The binder covers a mostly helical surface of an HXXEE domain-containing protein from Actinomycetes. Much of this surface is hydrophobic, lined with leucine, valine and alanine around a tryptophan. It also takes in a polar patch of histidine, glutamine and glutamate, and an arginine toward one end.

Target sequence: MTDCDRAWALTAMLLGIHQSEEVAISMAAWLDRVGSTGFPRLDAHIRPNPLAGEDIRVRAGVIAAQAGLVWLAYRLTRRSATATRWVTSALVIGWAAAFCMHITVSVRTRSFMPGTATSILPGLPGAFIVFRKIWTLTR

Starting binder sequence: NPKTLAALVATIFLPPLPYIIGFLLDIKNGGSDDPEEIEEEKEAVKEMREAAVEEVAEAAKDL

The predicted pose of the binder on its target:
């Protein structure tokens, strides 16, 4: 495995662990139980999202398509340290923002929003570690 | 091709994108729930998804 392959593997594991929680636990079902995230626009955007639905087959399909796109990004960038660095960094930063959202909503609602467990561990600490490793591996 | 990679990254973000947009807009707008603004946001997300998918499809022709 090259250093670019290692950077992609770490990124994919961080993202996959979190997305696995979102497949396992329905966001819409959780929202029905608590009533509101406390954030009106977030409330409005959850229900139309297929990833939030109550049908695990739909959630798994969305995540599988996403995994396929991650694989394609890997195949297109794996031979360039620069391309690998920026694409994997963008993914890690984006998911770190999602981790912050999950934790904030869980605190506000005093309930575990689906995705919060993996936003805490490996979550934000994992994102910092992976981000640092990306820049070491793709120097 | 940087445009192709940007579209691919944007498309990878599509499943969590509505969550992120909704959350950040709530922070920016102080929790406003104006139905017209929310509908415009949903349409903008839909348009972004369609554009990203189209760019990925064009890139796939070159593979």
């Amino acid at each position: 495995m090259t250093d670019c392959d290692r950077a992609w593997a770490l990124t994919a594991m961080l993202l996959g662990i979190h997305q696995s929680e979102e497949v396992a636990i329905s966001m819409a079902a959780w929202l029905d139980r608590v009533g509101s995230t406390g954030f009106p626009r977030l409330d409005a955007h959850i229900r139309p999202n297929p990833l939030a639905g109550e049908d695990i087959r739909v959630r798994a399909g969305v995540i599988a398509a996403q995994a396929g796109l991650v694989w394609l990004a890997y195949r297109l960038t794996r031979r360039s340290a620069t391309a690998t660095r920026w694409v994997t960094s963008a993914l890690v930063i984006g998911w770190a923002a999602a981790f912050c959202m999950h934790i904030t909503v869980s605190v506000r609602t005093r309930s575990f929003m689906p995705g919060t467990a993996t936003s805490i561990l490996p979550g934000l600490p994992g994102a910092f570690i992976v981000f640092r490793k990306i820049w070491t591996l793709t120097r | 091709n940087p445009k192709t990679l940007a579209a691919l990254v944007a498309t990878i973000f599509l499943p969590p994108l509505p969550y992120i947009i909704g959350f950040l807009l709530d922070i920016k707008n102080g929790g406003s729930d104006d139905p017209e603004e929310i509908e415009e946001e949903k349409e903008a997300v839909k348009e972004m998804r369609e554009a990203a998918v189209e760019e990925v499809a064009e890139a796939a022709k070159d593979l």

The starting design is a 63-residue minibinder with two helices. The first makes most of the contacts, while the connecting loop and the start of the second gather around target R41. All structures here are computed rather than measured, as is every verdict on whether a change strengthens, weakens or maintains binding. Each trial applies its changes to the best design so far.

If P16->E + A60->L is engineered into this binder, the target is predicted to find it a tighter partner. Binder E16 keeps the proline's contact with target W95, although it brings a like charge near target E22. Binder L60 just reaches target L72, where alanine made no lasting contact, and binder I20 now meets target A98. Neither change can be credited alone, and both are carried forward.

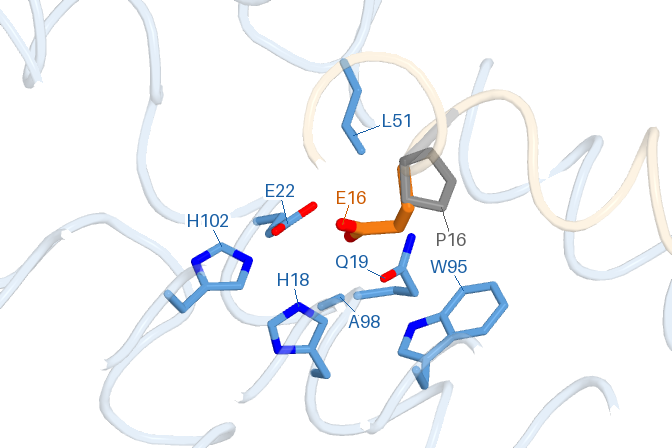
P16->E beside target H18, E22, W95 and H102, with the old side chain gray, the new one orange and the target's residues blue. Here and below, any dashes link polar atoms that lie close in one sampled model; only those that persist from model to model count as bonds in the text.

A quick pass on I20->F + G22->V + L25->D predicts that it hurts binding badly. Binder F20 rests on target A97 instead of A98. V22 presses against target R41, L42 and H45, which glycine only grazed, and D25 forms a salt bridge with that arginine. The added contacts look favorable, so one possible explanation is that the larger side chains disturb how the helix sits.

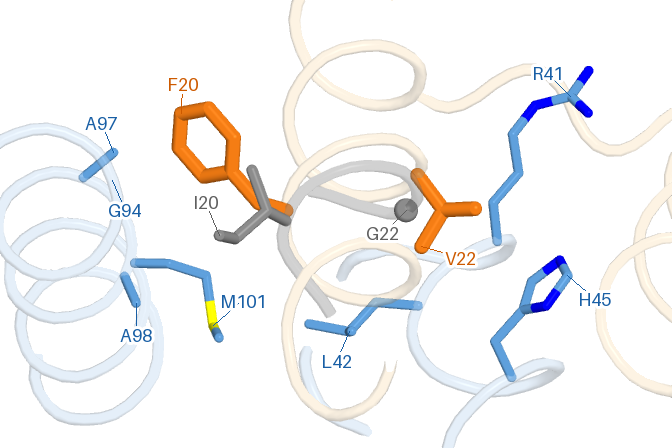
G22->V and I20->F with target R41, L42, H45, A97 and A98.

Against the target, the F13->Q + L25->K variant is expected to perform worse than the best design so far. Binder F13 lies across target A90, L91, G94 and W95. Glutamine hydrogen-bonds to the A90 backbone but leaves G94, and a polar amide probably suits this greasy patch poorly. Binder position 25 only brushes target R41, as either leucine or lysine.

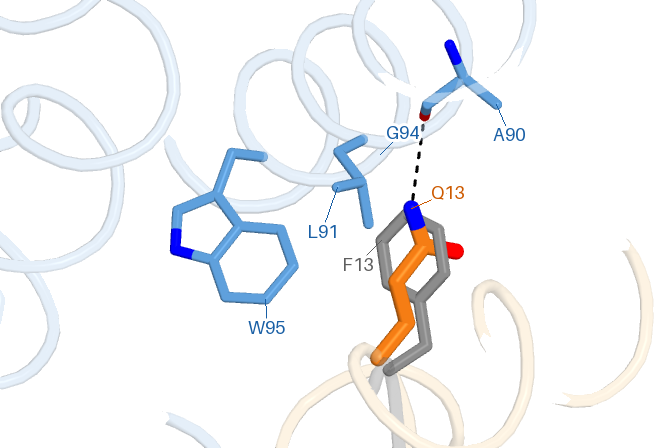
F13->Q with target A90, L91, G94 and W95.

Variant T11->I + E16->Q is predicted to be affinity-lowering. Binder position 11 touches target L69 before and after. Binder Q16 stays on target W95, removes the like-charge pairing and hydrogen-bonds to target Q19, E22 and Q66. Elsewhere, binder P15 leaves target Q66 and binder Y19 leaves target A52, but the contacts do not clearly explain the decline.

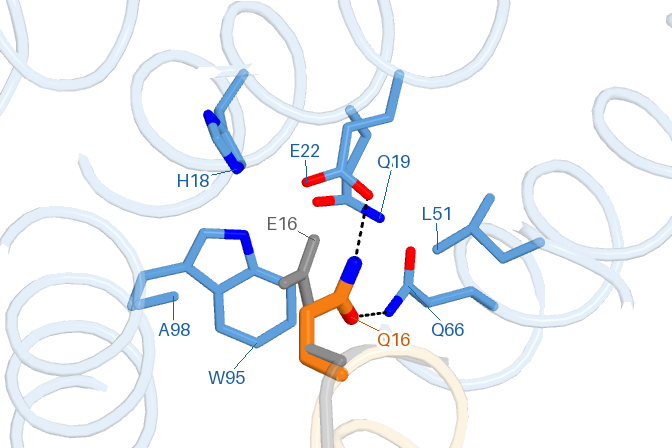
E16->Q with target Q19, E22, Q66 and W95.

With L5->F + D26->S built in, the target is expected to find the binder a tighter partner. Binder F5 keeps target T77 and V87 and adds A83, plausibly covering that patch more fully. S26 gives up target P40 and a hydrogen bond to the L42 backbone, but retains F39 and the bond to the R41 backbone. Binder G22 now bonds backbone to backbone with target L42, suggesting a close approach. Both changes are kept.

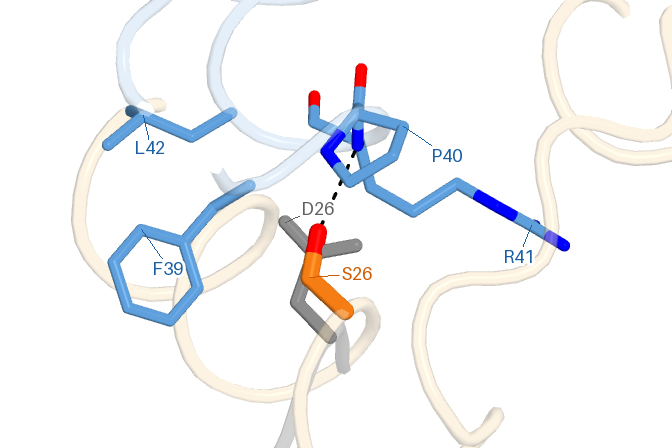
D26->S with target F39, P40, R41 and L42.

On a quick pass, Y19->H + E37->I seems to hurt predicted binding severely. Binder H19 keeps most of the tyrosine's neighbors, losing target A52 and adding a hydrogen bond to N49. I37 still touches target R41 but cannot make the glutamate's salt bridge, and binder S32 loses a hydrogen bond to the same arginine. Weaker polar support for R41 may contribute, though the trial does not separate the changes.

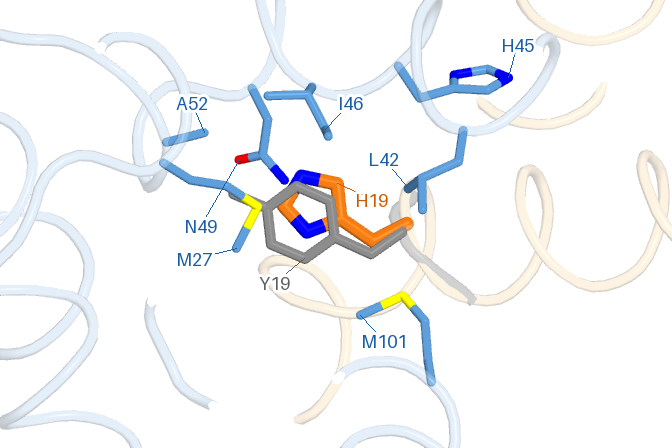
Y19->H with target M27, L42, I46, N49, A52 and M101.

The G22->P + N29->H variant is modelled as performing far worse against the target than the best design so far. Binder P22 contacts target R41, L42 and H45, but the backbone hydrogen bond to L42 is gone. Proline lacks an amide hydrogen and tends to distort helices, and its ring probably crowds this spot. Binder H29 loses the asparagine's faint contact with target R41.

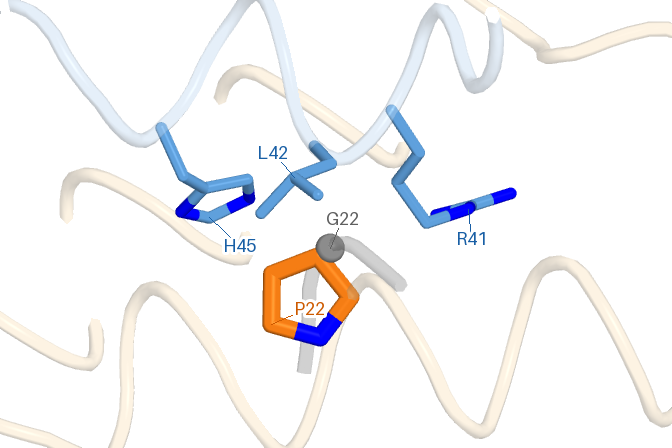
G22->P with target R41, L42 and H45.

Variant P15->Y + E41->D + L63->Y is computed to be strongly affinity-lowering. It cannot be placed reliably on the target, so only the old contacts are known. Binder P15 sits against target L51, V62 and Q66, and L63 skims target L72 and L76. Binder E41 forms a salt bridge with target R41 and a hydrogen bond with H45, which a shorter aspartate might struggle to reach.

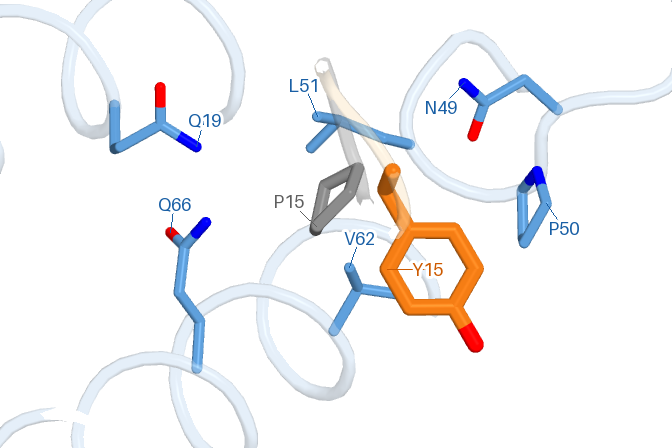
P15->Y with target N49, L51, V62 and Q66.

If I20->F + E37->D is introduced, the target is predicted to find the binder a looser partner. Binder F20 trades target A98 and M101 for A97, while D37 preserves the salt bridge with target R41. Phenylalanine at 20 again accompanies a decline, which hints that the ring is too bulky, although the shorter acid may also have a cost.

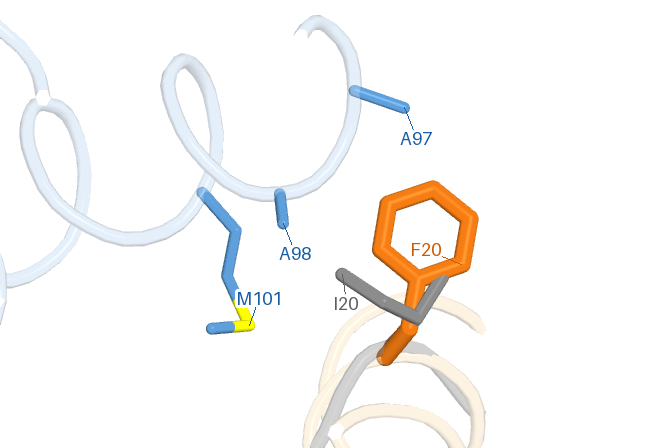
I20->F with target A97, A98 and M101.

A quick look at G22->Y + F23->K suggests a large loss of predicted binding, and no dependable bound arrangement emerges. Tyrosine puts a large ring where binder G22 meets the backbone of target L42. Lysine puts a charge where binder F23 nestles among target F39, M101 and T104. Either could plausibly unseat the helix.

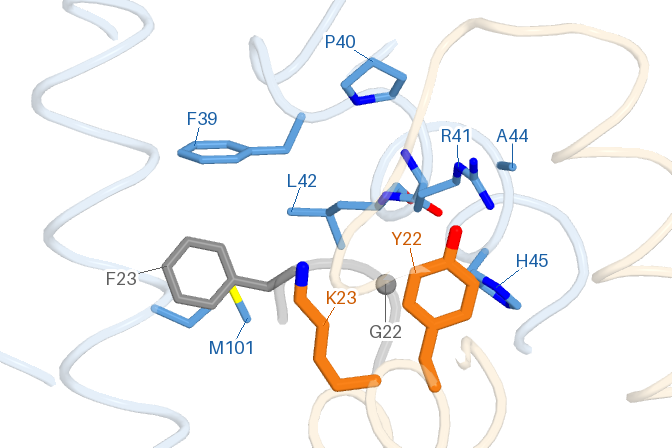
F23->K and G22->Y, laid onto the earlier design's pose, with target F39, R41, L42, H45 and M101.

Against the target, the E16->M + Y19->N variant is predicted to perform on par with the best design so far. Binder M16 keeps target W95, shedding both a hydrogen bond to H18 and the like charge near E22. Binder N19 loses target M27 and A52, holds L42, I46 and M101, and hydrogen-bonds to N49. The changes may each be tolerated or may offset one another, and neither is adopted.

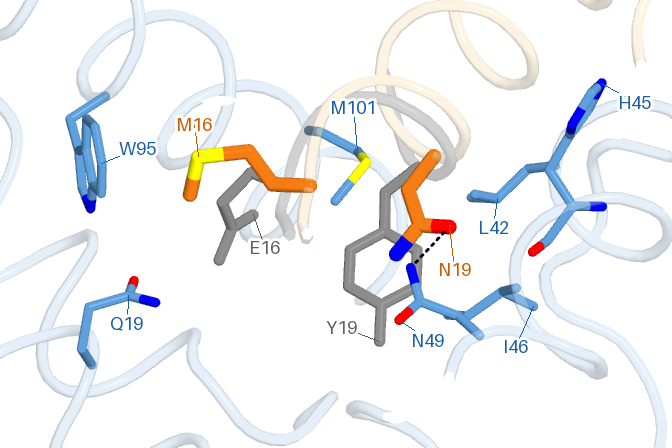
Y19->N and E16->M with target L42, I46, N49, W95 and M101.

Variant I12->M + I38->K + E41->M comes out as sharply affinity-lowering in the prediction, with no trustworthy placement on the target. Beforehand, binder I12 is tucked among target L69, V70, L91 and W95, while binder I38 and E41 both lie against target R41. Removing an acid and adding a lysine beside that arginine is probably unfavorable, and reshaping position 12 may add to the damage.

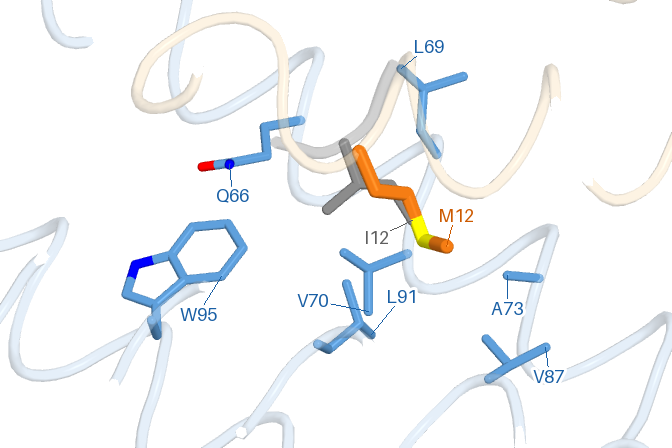
I12->M with target Q66, L69, V70, L91 and W95.

Once F13->M + L14->S + K42->M is engineered in, the target is expected to find this binder a tighter partner. Binder M13 preserves the contacts with target G94 and W95, and position 14 stays off the interface. Binder M42 extends beyond target A44 to H45 and P48, and binder E16 gains target A98 and a hydrogen bond to H102. The broader packing at 42 is a plausible contributor, and all three changes go forward.

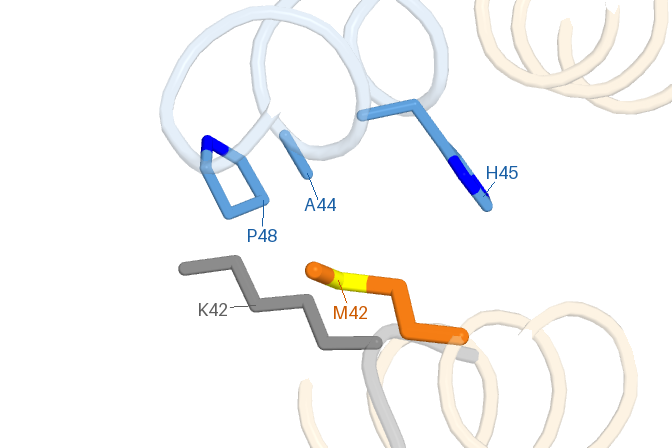
K42->M with target A44, H45 and P48.

On a quick pass, P15->F + L60->M seems binding-neutral in the model. Binder F15 keeps the backbone hydrogen bond to target N49 and the contacts with L51 and V62, and adds P50. M60 rests on target L72 just as leucine does. Both sites appear to accept another hydrophobic side chain without benefit, so the best design so far stands.

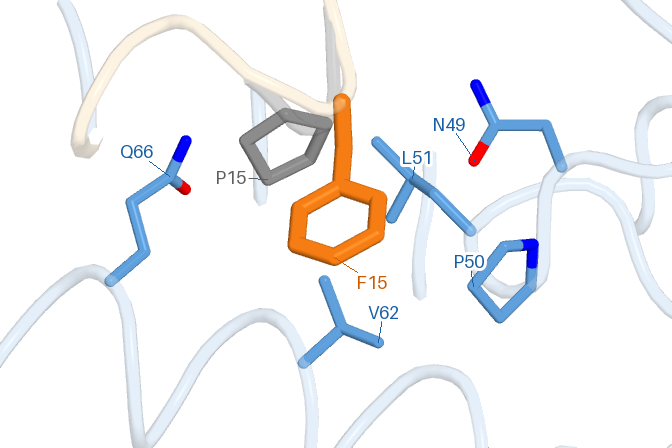
P15->F with target N49, P50, L51 and V62.

The I21->T + F23->D variant is computed to perform worse against the target than the best design so far. Binder T21 loses a marginal contact with target H45. D23 keeps target M101 but lets go of F39 and T104, and the hydrogen bonds from binder G22 and S26 to the backbone of target L42 and R41, respectively, disappear. A small acid is probably a poor substitute for a ring in this hydrophobic spot.

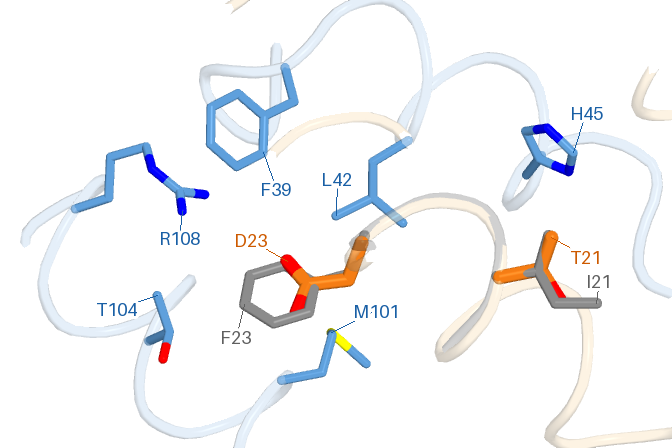
F23->D and I21->T with target F39, L42, H45, M101 and T104.

Variant T11->L + I20->V is predicted to be affinity-enhancing. Binder L11 keeps the threonine's contact with target L69, now with a wholly hydrophobic side chain. V20 touches target A97 as well as A98, and binder P18 settles against target H45. The smaller valine may seat better on these alanines, consistent with the phenylalanine trials, but its share is not isolated. Both changes are retained.

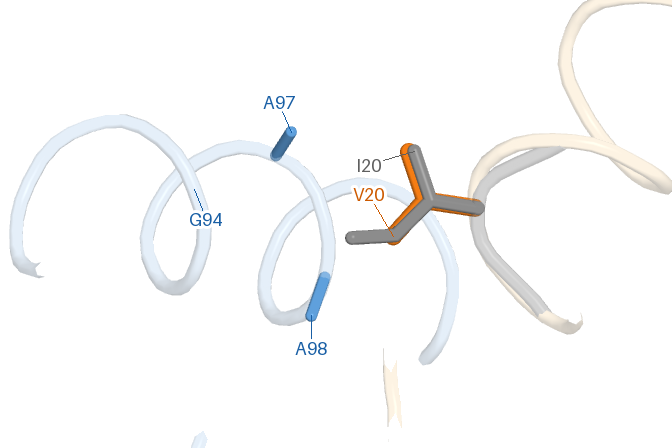
I20->V with target G94, A97 and A98.

A quick pass on M13->V + F23->A points to much weaker predicted binding. Binder V13 holds target W95 but no longer reaches G94. A23 only skims target F39, L42 and M101, whereas phenylalanine sits firmly against F39, M101 and T104. Both replacements are nonpolar, so the likely problem is that they leave space unfilled.

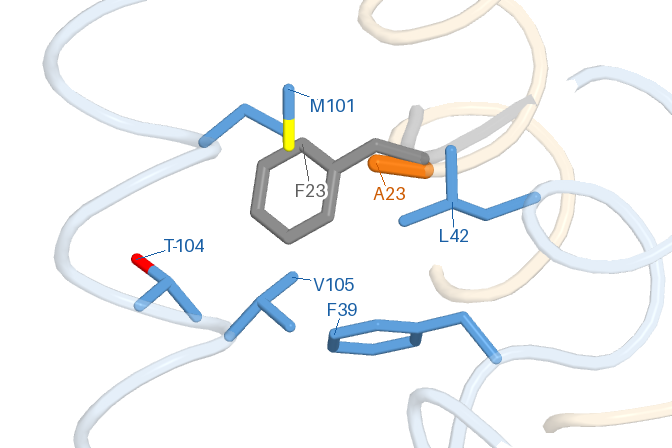
F23->A with target F39, L42, M101 and T104.

The best design overall carries L5->F + T11->L + F13->M + L14->S + P16->E + I20->V + D26->S + K42->M + A60->L, and is predicted to bind far better than the start, with a confidently modelled interface.

Final binder sequence: NPKTFAALVALIMSPELPYVIGFLLSIKNGGSDDPEEIEEEMEAVKEMREAAVEEVAEALKDL

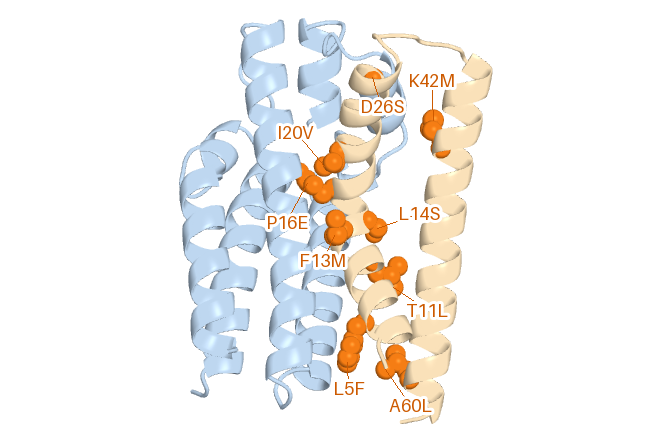
The whole final complex, with the target pale blue, the binder pale orange and the side chains that differ from the start as orange spheres.

The predictions favor a hydrophobic face along the binder's first helix, though every trial combines changes and preferences at single positions are therefore inferences. Binder F5, L8, V9, L11, I12 and M13 cover the patch around target L69, V87 and W95, with L60 joining from the second helix at target L72. Position 13 appears to need a sizeable nonpolar side chain, methionine or phenylalanine, rather than glutamine or valine. In the middle, the best design has binder E16 bonding to target H18 and H102 and binder Y19 spanning target L42, I46 and M101, though positions 15, 16 and 19 show some latitude.

Farther along, the predictions favor a compact valine at binder position 20, glycine at 22, phenylalanine at 23 and serine at 26 beside the target backbone. On the second helix they favor glutamates at 37 and 41 to pair with target R41, and methionine at 42 against target H45 and P48. The things to avoid in the binder are phenylalanine at 20, added bulk at 22, a charged or very small residue at 23, and shortening or removing the acids that face the target's arginine.